The target is the C-terminal domain of a peptidase M15A protein from Pleurocapsales: MKLPSGKSVNSSTPIYNNSAFTWGEATKNCTRKLENLIIDSKLILSAEQIESNIIKCAQQLDLYRAALGGRPIIVNSWYRPVAVNNSVGGAKWSQHLCGLAADIRSNYYHSHKIYQLLDLAHYGGLGRYFSFVHVDLGKNRRWIVS

The starting binder is an antibody Fv, with each chain numbered sequentially: VH: QVQLVQSGAEVKKPGESVKVSCKASGYTFTTYFIHWVRQAPGQGLEWMGWIFVSTGVTQYNEKFKGRVTITADKSTSTAYMELSSLRSEDTAVYYCARRKRFLKYWGQGTTVTVSS VL: DIQMTQSPSSLSASVGDRVTITCKASQNIFYRLAWYQQKPGKAPKLLISSDDELDSGVPSRFSGSGSGTDFTLTISSLQPEDFATYFCQQPNLLNPTFGQGTKVEIK

The site takes in helical target residues N53, K56, Q59, Q60, L63, A66, A67 and D119 to A121, loop residues L100, H122, Y123 and L137 to N140, and R142 on a strand. Every structure and outcome here comes from a prediction model rather than an experiment. Each candidate is compared with the template, the best design so far. The starting Fv has no reliable placement on the target, so its residues cannot be assigned contacts.

We begin with heavy-chain F52K, which replaces an aromatic ring in CDR-H2 with a flexible, positively charged side chain. Predicted affinity falls. The candidate has no dependable pose either, so we can only suggest that this position prefers something nonpolar.

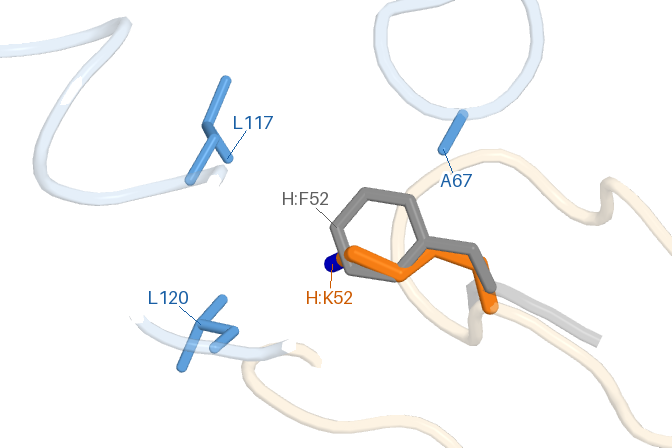
Heavy-chain F52K with target A67, L117 and L120; close-ups show the old side chain in gray, the new one in orange and target residues in blue. In every panel, a dashed line is a polar contact in that particular model; the text goes by what most predictions agree on, which may be fewer bonds.

Light-chain L93M, in CDR-L3, exchanges a branched hydrophobic side chain for an unbranched one. The prediction is essentially unchanged, and the template stays. The pose is still uncertain, but methionine resembles leucine in size and greasiness, which may make it a tolerable substitute.

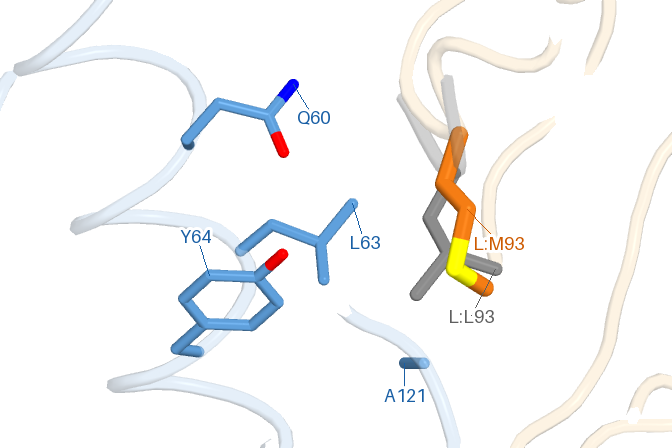
Light-chain L93M with target Q60, L63, Y64 and A121.

Heavy-chain F33W enlarges an aromatic side chain in CDR-H1. This candidate ranks about level with the template and is not kept. No clear placement emerges, and the larger ring brings neither an evident benefit nor an evident cost.

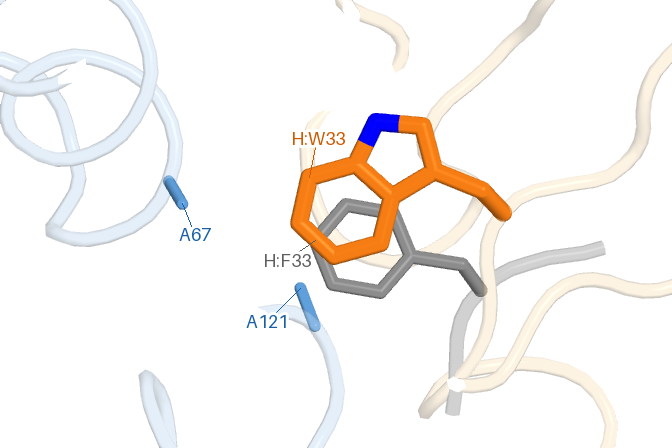
Heavy-chain F33W with target A67 and A121.

Heavy-chain R101I + light-chain L93Y removes a positive charge from CDR-H3 and puts a phenolic ring into CDR-L3. The pair comes out behind in the prediction. With two changes and no trustworthy pose, we cannot say which is responsible.

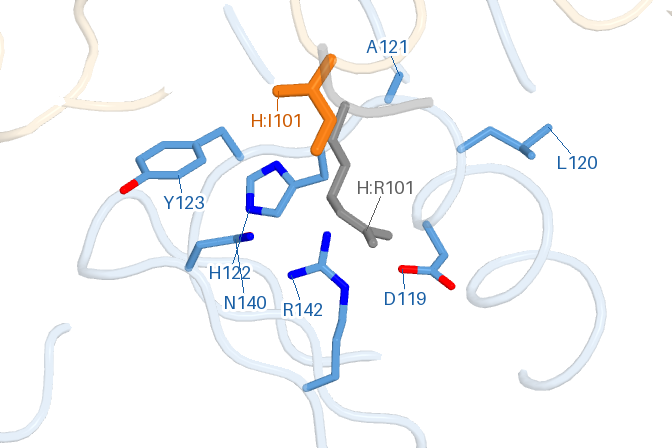
Heavy-chain R101I with target D119 to Y123, N140 and R142.

Light-chain P91K trades a proline in CDR-L3 for lysine. The result is expected to be a weaker binder. Proline restricts the backbone, so the change both loosens the loop and adds a charge, but no reliable contacts are available to show whether either matters.

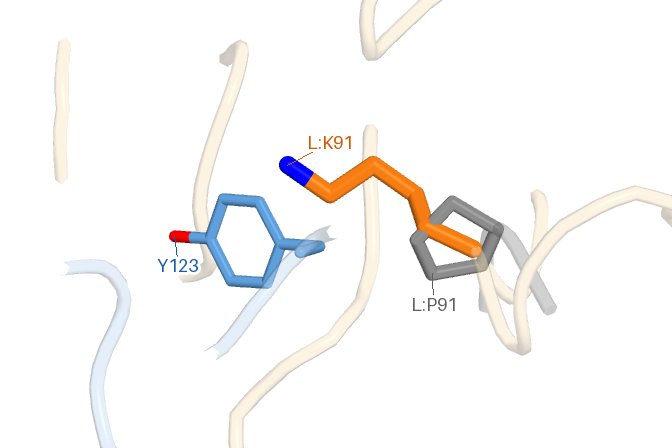
Light-chain P91K with target Y123.

Light-chain L93F keeps the position hydrophobic while making it aromatic. It ranks lower, again without a settled pose. Since methionine is tolerated, a rigid ring may be the wrong shape here.

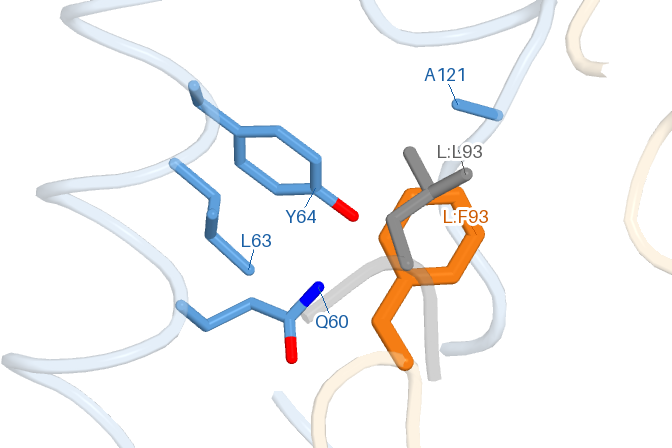
Light-chain L93F with target Q60, L63, Y64 and A121.

Light-chain P91W puts the largest side chain in place of the compact proline. Predicted affinity falls, and the placement stays unresolved. Lysine and tryptophan both reach much farther than proline, so limited room is one possible explanation.

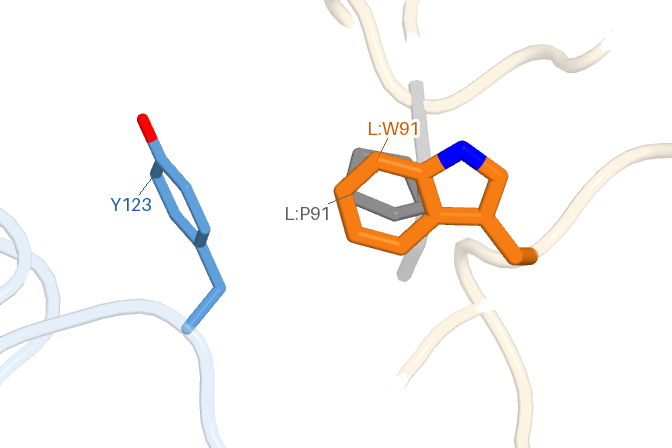
Light-chain P91W with target Y123.

Heavy-chain F33Y adds just a hydroxyl to the CDR-H1 ring. The candidate comes out behind in the prediction. Bulk alone is an unlikely cause, given that tryptophan is neutral. The polar tip may be unwelcome, though there is no firm pose to check this against.

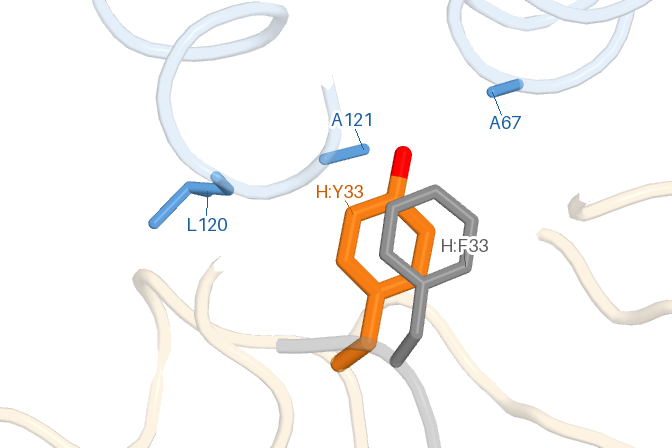
Heavy-chain F33Y with target A67, L120 and A121.

Light-chain L93I moves the branch of the side chain one carbon closer to the backbone. This isomer is expected to be a weaker binder, and its contacts are likewise undefined. Taken with the methionine and phenylalanine results, it suggests that shape matters at this position as well as hydrophobicity.

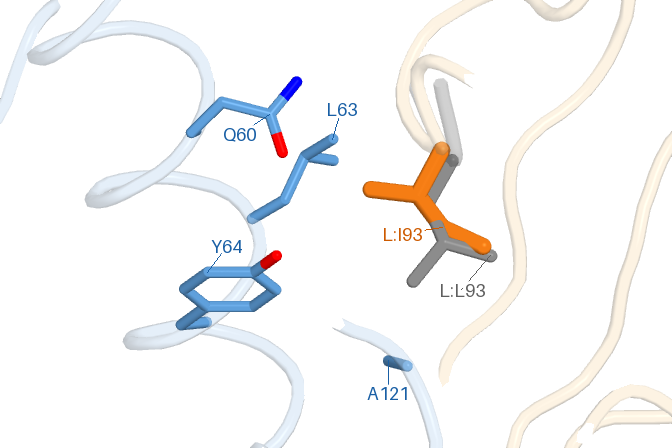
Light-chain L93I with target Q60, L63, Y64 and A121.

Heavy-chain R101G strips the side chain from this CDR-H3 position. The candidate ranks lower and has no dependable placement. Both candidates lacking this arginine fare worse, which hints that it is useful, although glycine also makes a loop more flexible.

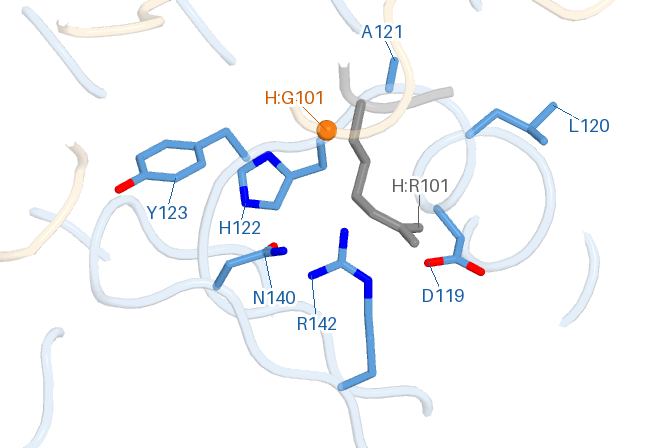
Heavy-chain R101G with target D119 to Y123, N140 and R142.

Heavy-chain K100M + light-chain Y31Q removes a charge from CDR-H3 and an aromatic ring from CDR-L1. Predicted affinity falls. The pose remains uncertain, and neither change is tested alone, so the loss belongs to the pair.

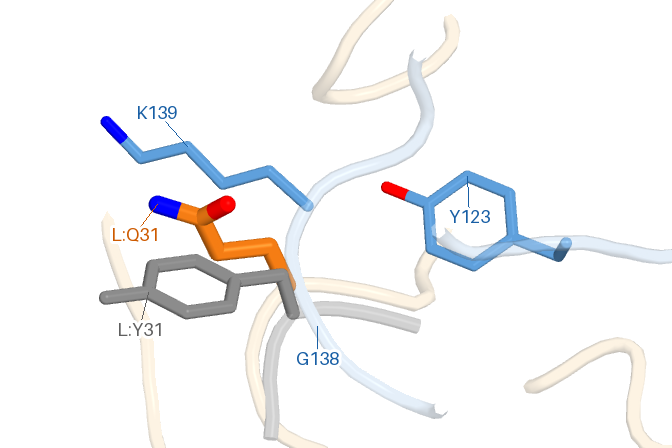
Light-chain Y31Q with target Y123, G138 and K139.

Heavy-chain T31E replaces a small polar residue in CDR-H1 with a longer, acidic one. The candidate comes out ahead in the prediction and becomes the template. The Fv now has a credible pose, in which heavy-chain E31 only grazes target L120. So slight a contact does not explain the gain, but we can now follow what individual residues do at the interface.

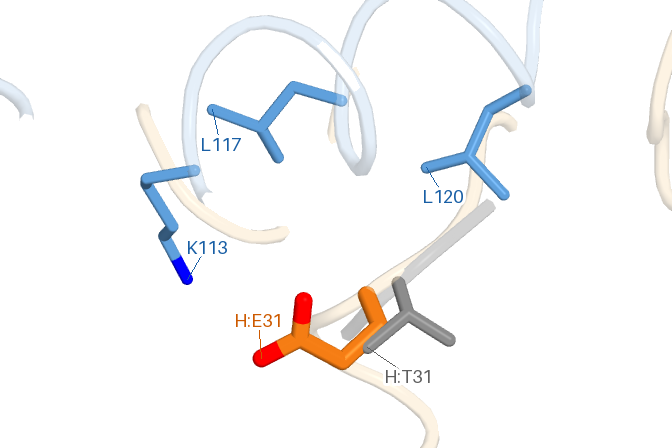
Heavy-chain T31E with target K113, L117 and L120.

Heavy-chain V57L lengthens a CDR-H2 side chain that rests against target A66. Predicted affinity rises, and the change is carried forward. The leucine covers both A66 and A67 of the target. Alanines leave a low, nonpolar patch on a helix, and the longer side chain probably reaches across it better. The interface also adjusts elsewhere: light-chain L94 gains contact with target Q59, while heavy-chain R101 loses a backbone-to-backbone hydrogen bond with target L120.

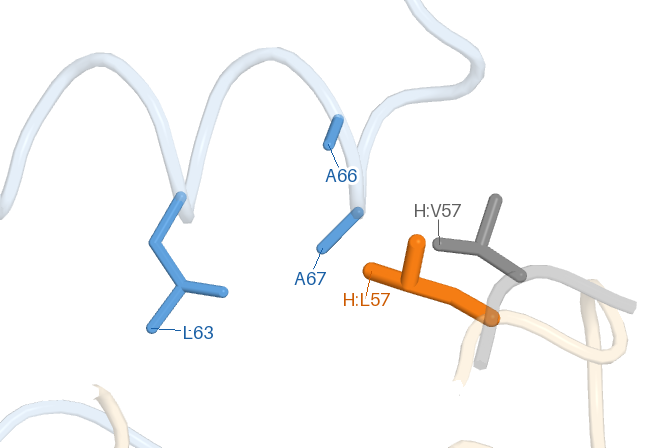
Heavy-chain V57L with target L63, A66 and A67.

Light-chain L93H puts a polar ring in place of a leucine that, in the current template, nestles against target L63 and A121. The candidate ranks far lower, and the model can no longer place the Fv with confidence. Those target side chains offer no hydrogen-bonding partners, so burying histidine against them is probably costly. A snug nonpolar spot would also fit the earlier results, in which flexible methionine is tolerated but the rings and isoleucine appear only in lower-ranking candidates.

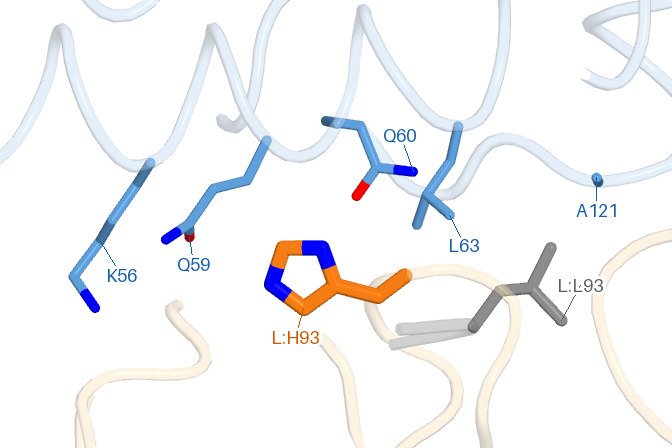
Light-chain L93H with target K56, Q59, Q60, L63 and A121.

Light-chain R32N shortens and neutralizes a CDR-L1 residue that hydrogen-bonds to target Q60 and lies against target Y123. This candidate is expected to be a stronger binder and takes over as the template. The asparagine keeps the contact with Y123 but gives up the hydrogen bond, so the contacts alone do not account for the gain. Perhaps that bond did not repay the cost of confining a long, charged side chain at the interface.

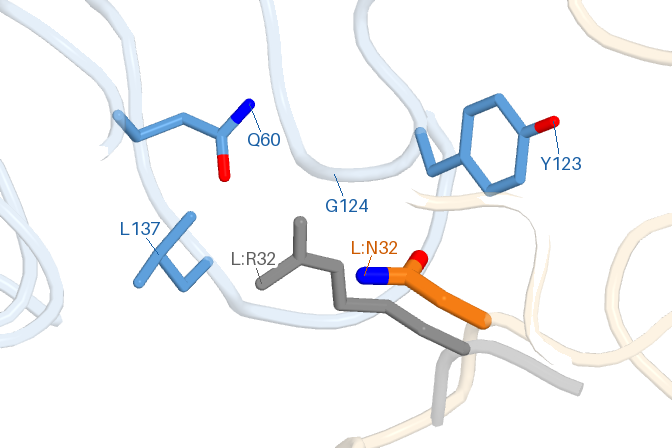
Light-chain R32N with target Q60, Y123, G124 and L137.

Heavy-chain F52L + light-chain P91I alters CDR-H2 and CDR-L3 together. In the template, the phenylalanine leans on target L117 and L120, while the proline touches target Y123 and hydrogen-bonds to it through the backbone. The pair ranks higher, and both changes are kept. Heavy-chain L52 now sits against target A67, and light-chain I91 retains the contact with Y123 without the hydrogen bond. Elsewhere, heavy-chain F33 picks up target L120, and light-chain Q27 gains a hydrogen bond to target K56.

Neither change can take the credit alone. Moderately sized aliphatic side chains may let the loops settle more comfortably on the target, a reading consistent with the earlier losses for lysine at both positions and for tryptophan at light-chain 91.

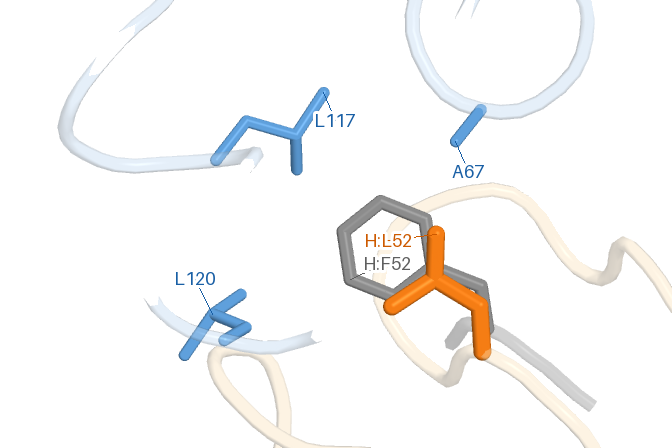
Heavy-chain F52L with target A67, L117 and L120.

The best design overall carries heavy-chain T31E + F52L + V57L and light-chain R32N + P91I. It ranks far above the starting Fv, and its interface is predicted with confidence.

Its sequences are: VH: QVQLVQSGAEVKKPGESVKVSCKASGYTFTEYFIHWVRQAPGQGLEWMGWILVSTGLTQYNEKFKGRVTITADKSTSTAYMELSSLRSEDTAVYYCARRKRFLKYWGQGTTVTVSS VL: DIQMTQSPSSLSASVGDRVTITCKASQNIFYNLAWYQQKPGKAPKLLISSDDELDSGVPSRFSGSGSGTDFTLTISSLQPEDFATYFCQQINLLNPTFGQGTKVEIK

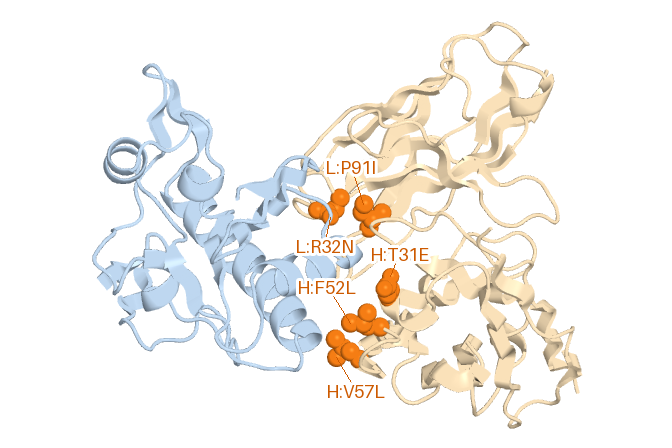
The whole final complex, with the target in pale blue, the binder in pale orange and side chains that differ from the start as orange spheres.

For this target, the predictions favor nonpolar cover over the helical surface formed by L63, A66, A67, L120 and A121. Heavy-chain W50 meets target L63, heavy-chain L52 and L57 cover the A66 and A67 patch, and heavy-chain Y32 and F33 lie against target L120, with F33 also reaching A121. Light-chain L93 fits against target L63 and A121, while light-chain L94 spans target Q59, Q60 and L63. Light-chain 93 is the most thoroughly tested position, and only methionine matches leucine there.

Around target D119, the model favors basic side chains in CDR-H3. Heavy-chain K100 and R101 both form salt bridges with it, and heavy-chain R99 hydrogen-bonds to the backbone of target A121. R101 also bonds to the target backbone at D119 and, once again, at L120, and it rests against H122 and Y123. Its charge sits close to that of target R142, yet both candidates that remove it rank lower.

On the target's loops, the favored design uses aromatic rings and compact neutral residues. Light-chain Y31, N32 and I91 gather around target Y123, with Y31 extending to G138 and K139, and light-chain F30 lies against target K56, L100 and L137. Neutral amides supply hydrogen bonds nearby, from light-chain Q27 to target K56 and from light-chain N92 to target Q60. Glutamate is preferred over threonine at heavy-chain 31, although it makes no defined contact in the final model.

The predictions argue against rings or isoleucine at light-chain 93, lysine or tryptophan at light-chain 91, lysine at heavy-chain 52, tyrosine at heavy-chain 33, and losing the arginine at heavy-chain 101. Most of those comparisons come from designs without a reliable pose, so their structural explanations are tentative. Among the well-placed designs, the model favors keeping the nonpolar packing intact, and it accepts the loss of an individual hydrogen bond.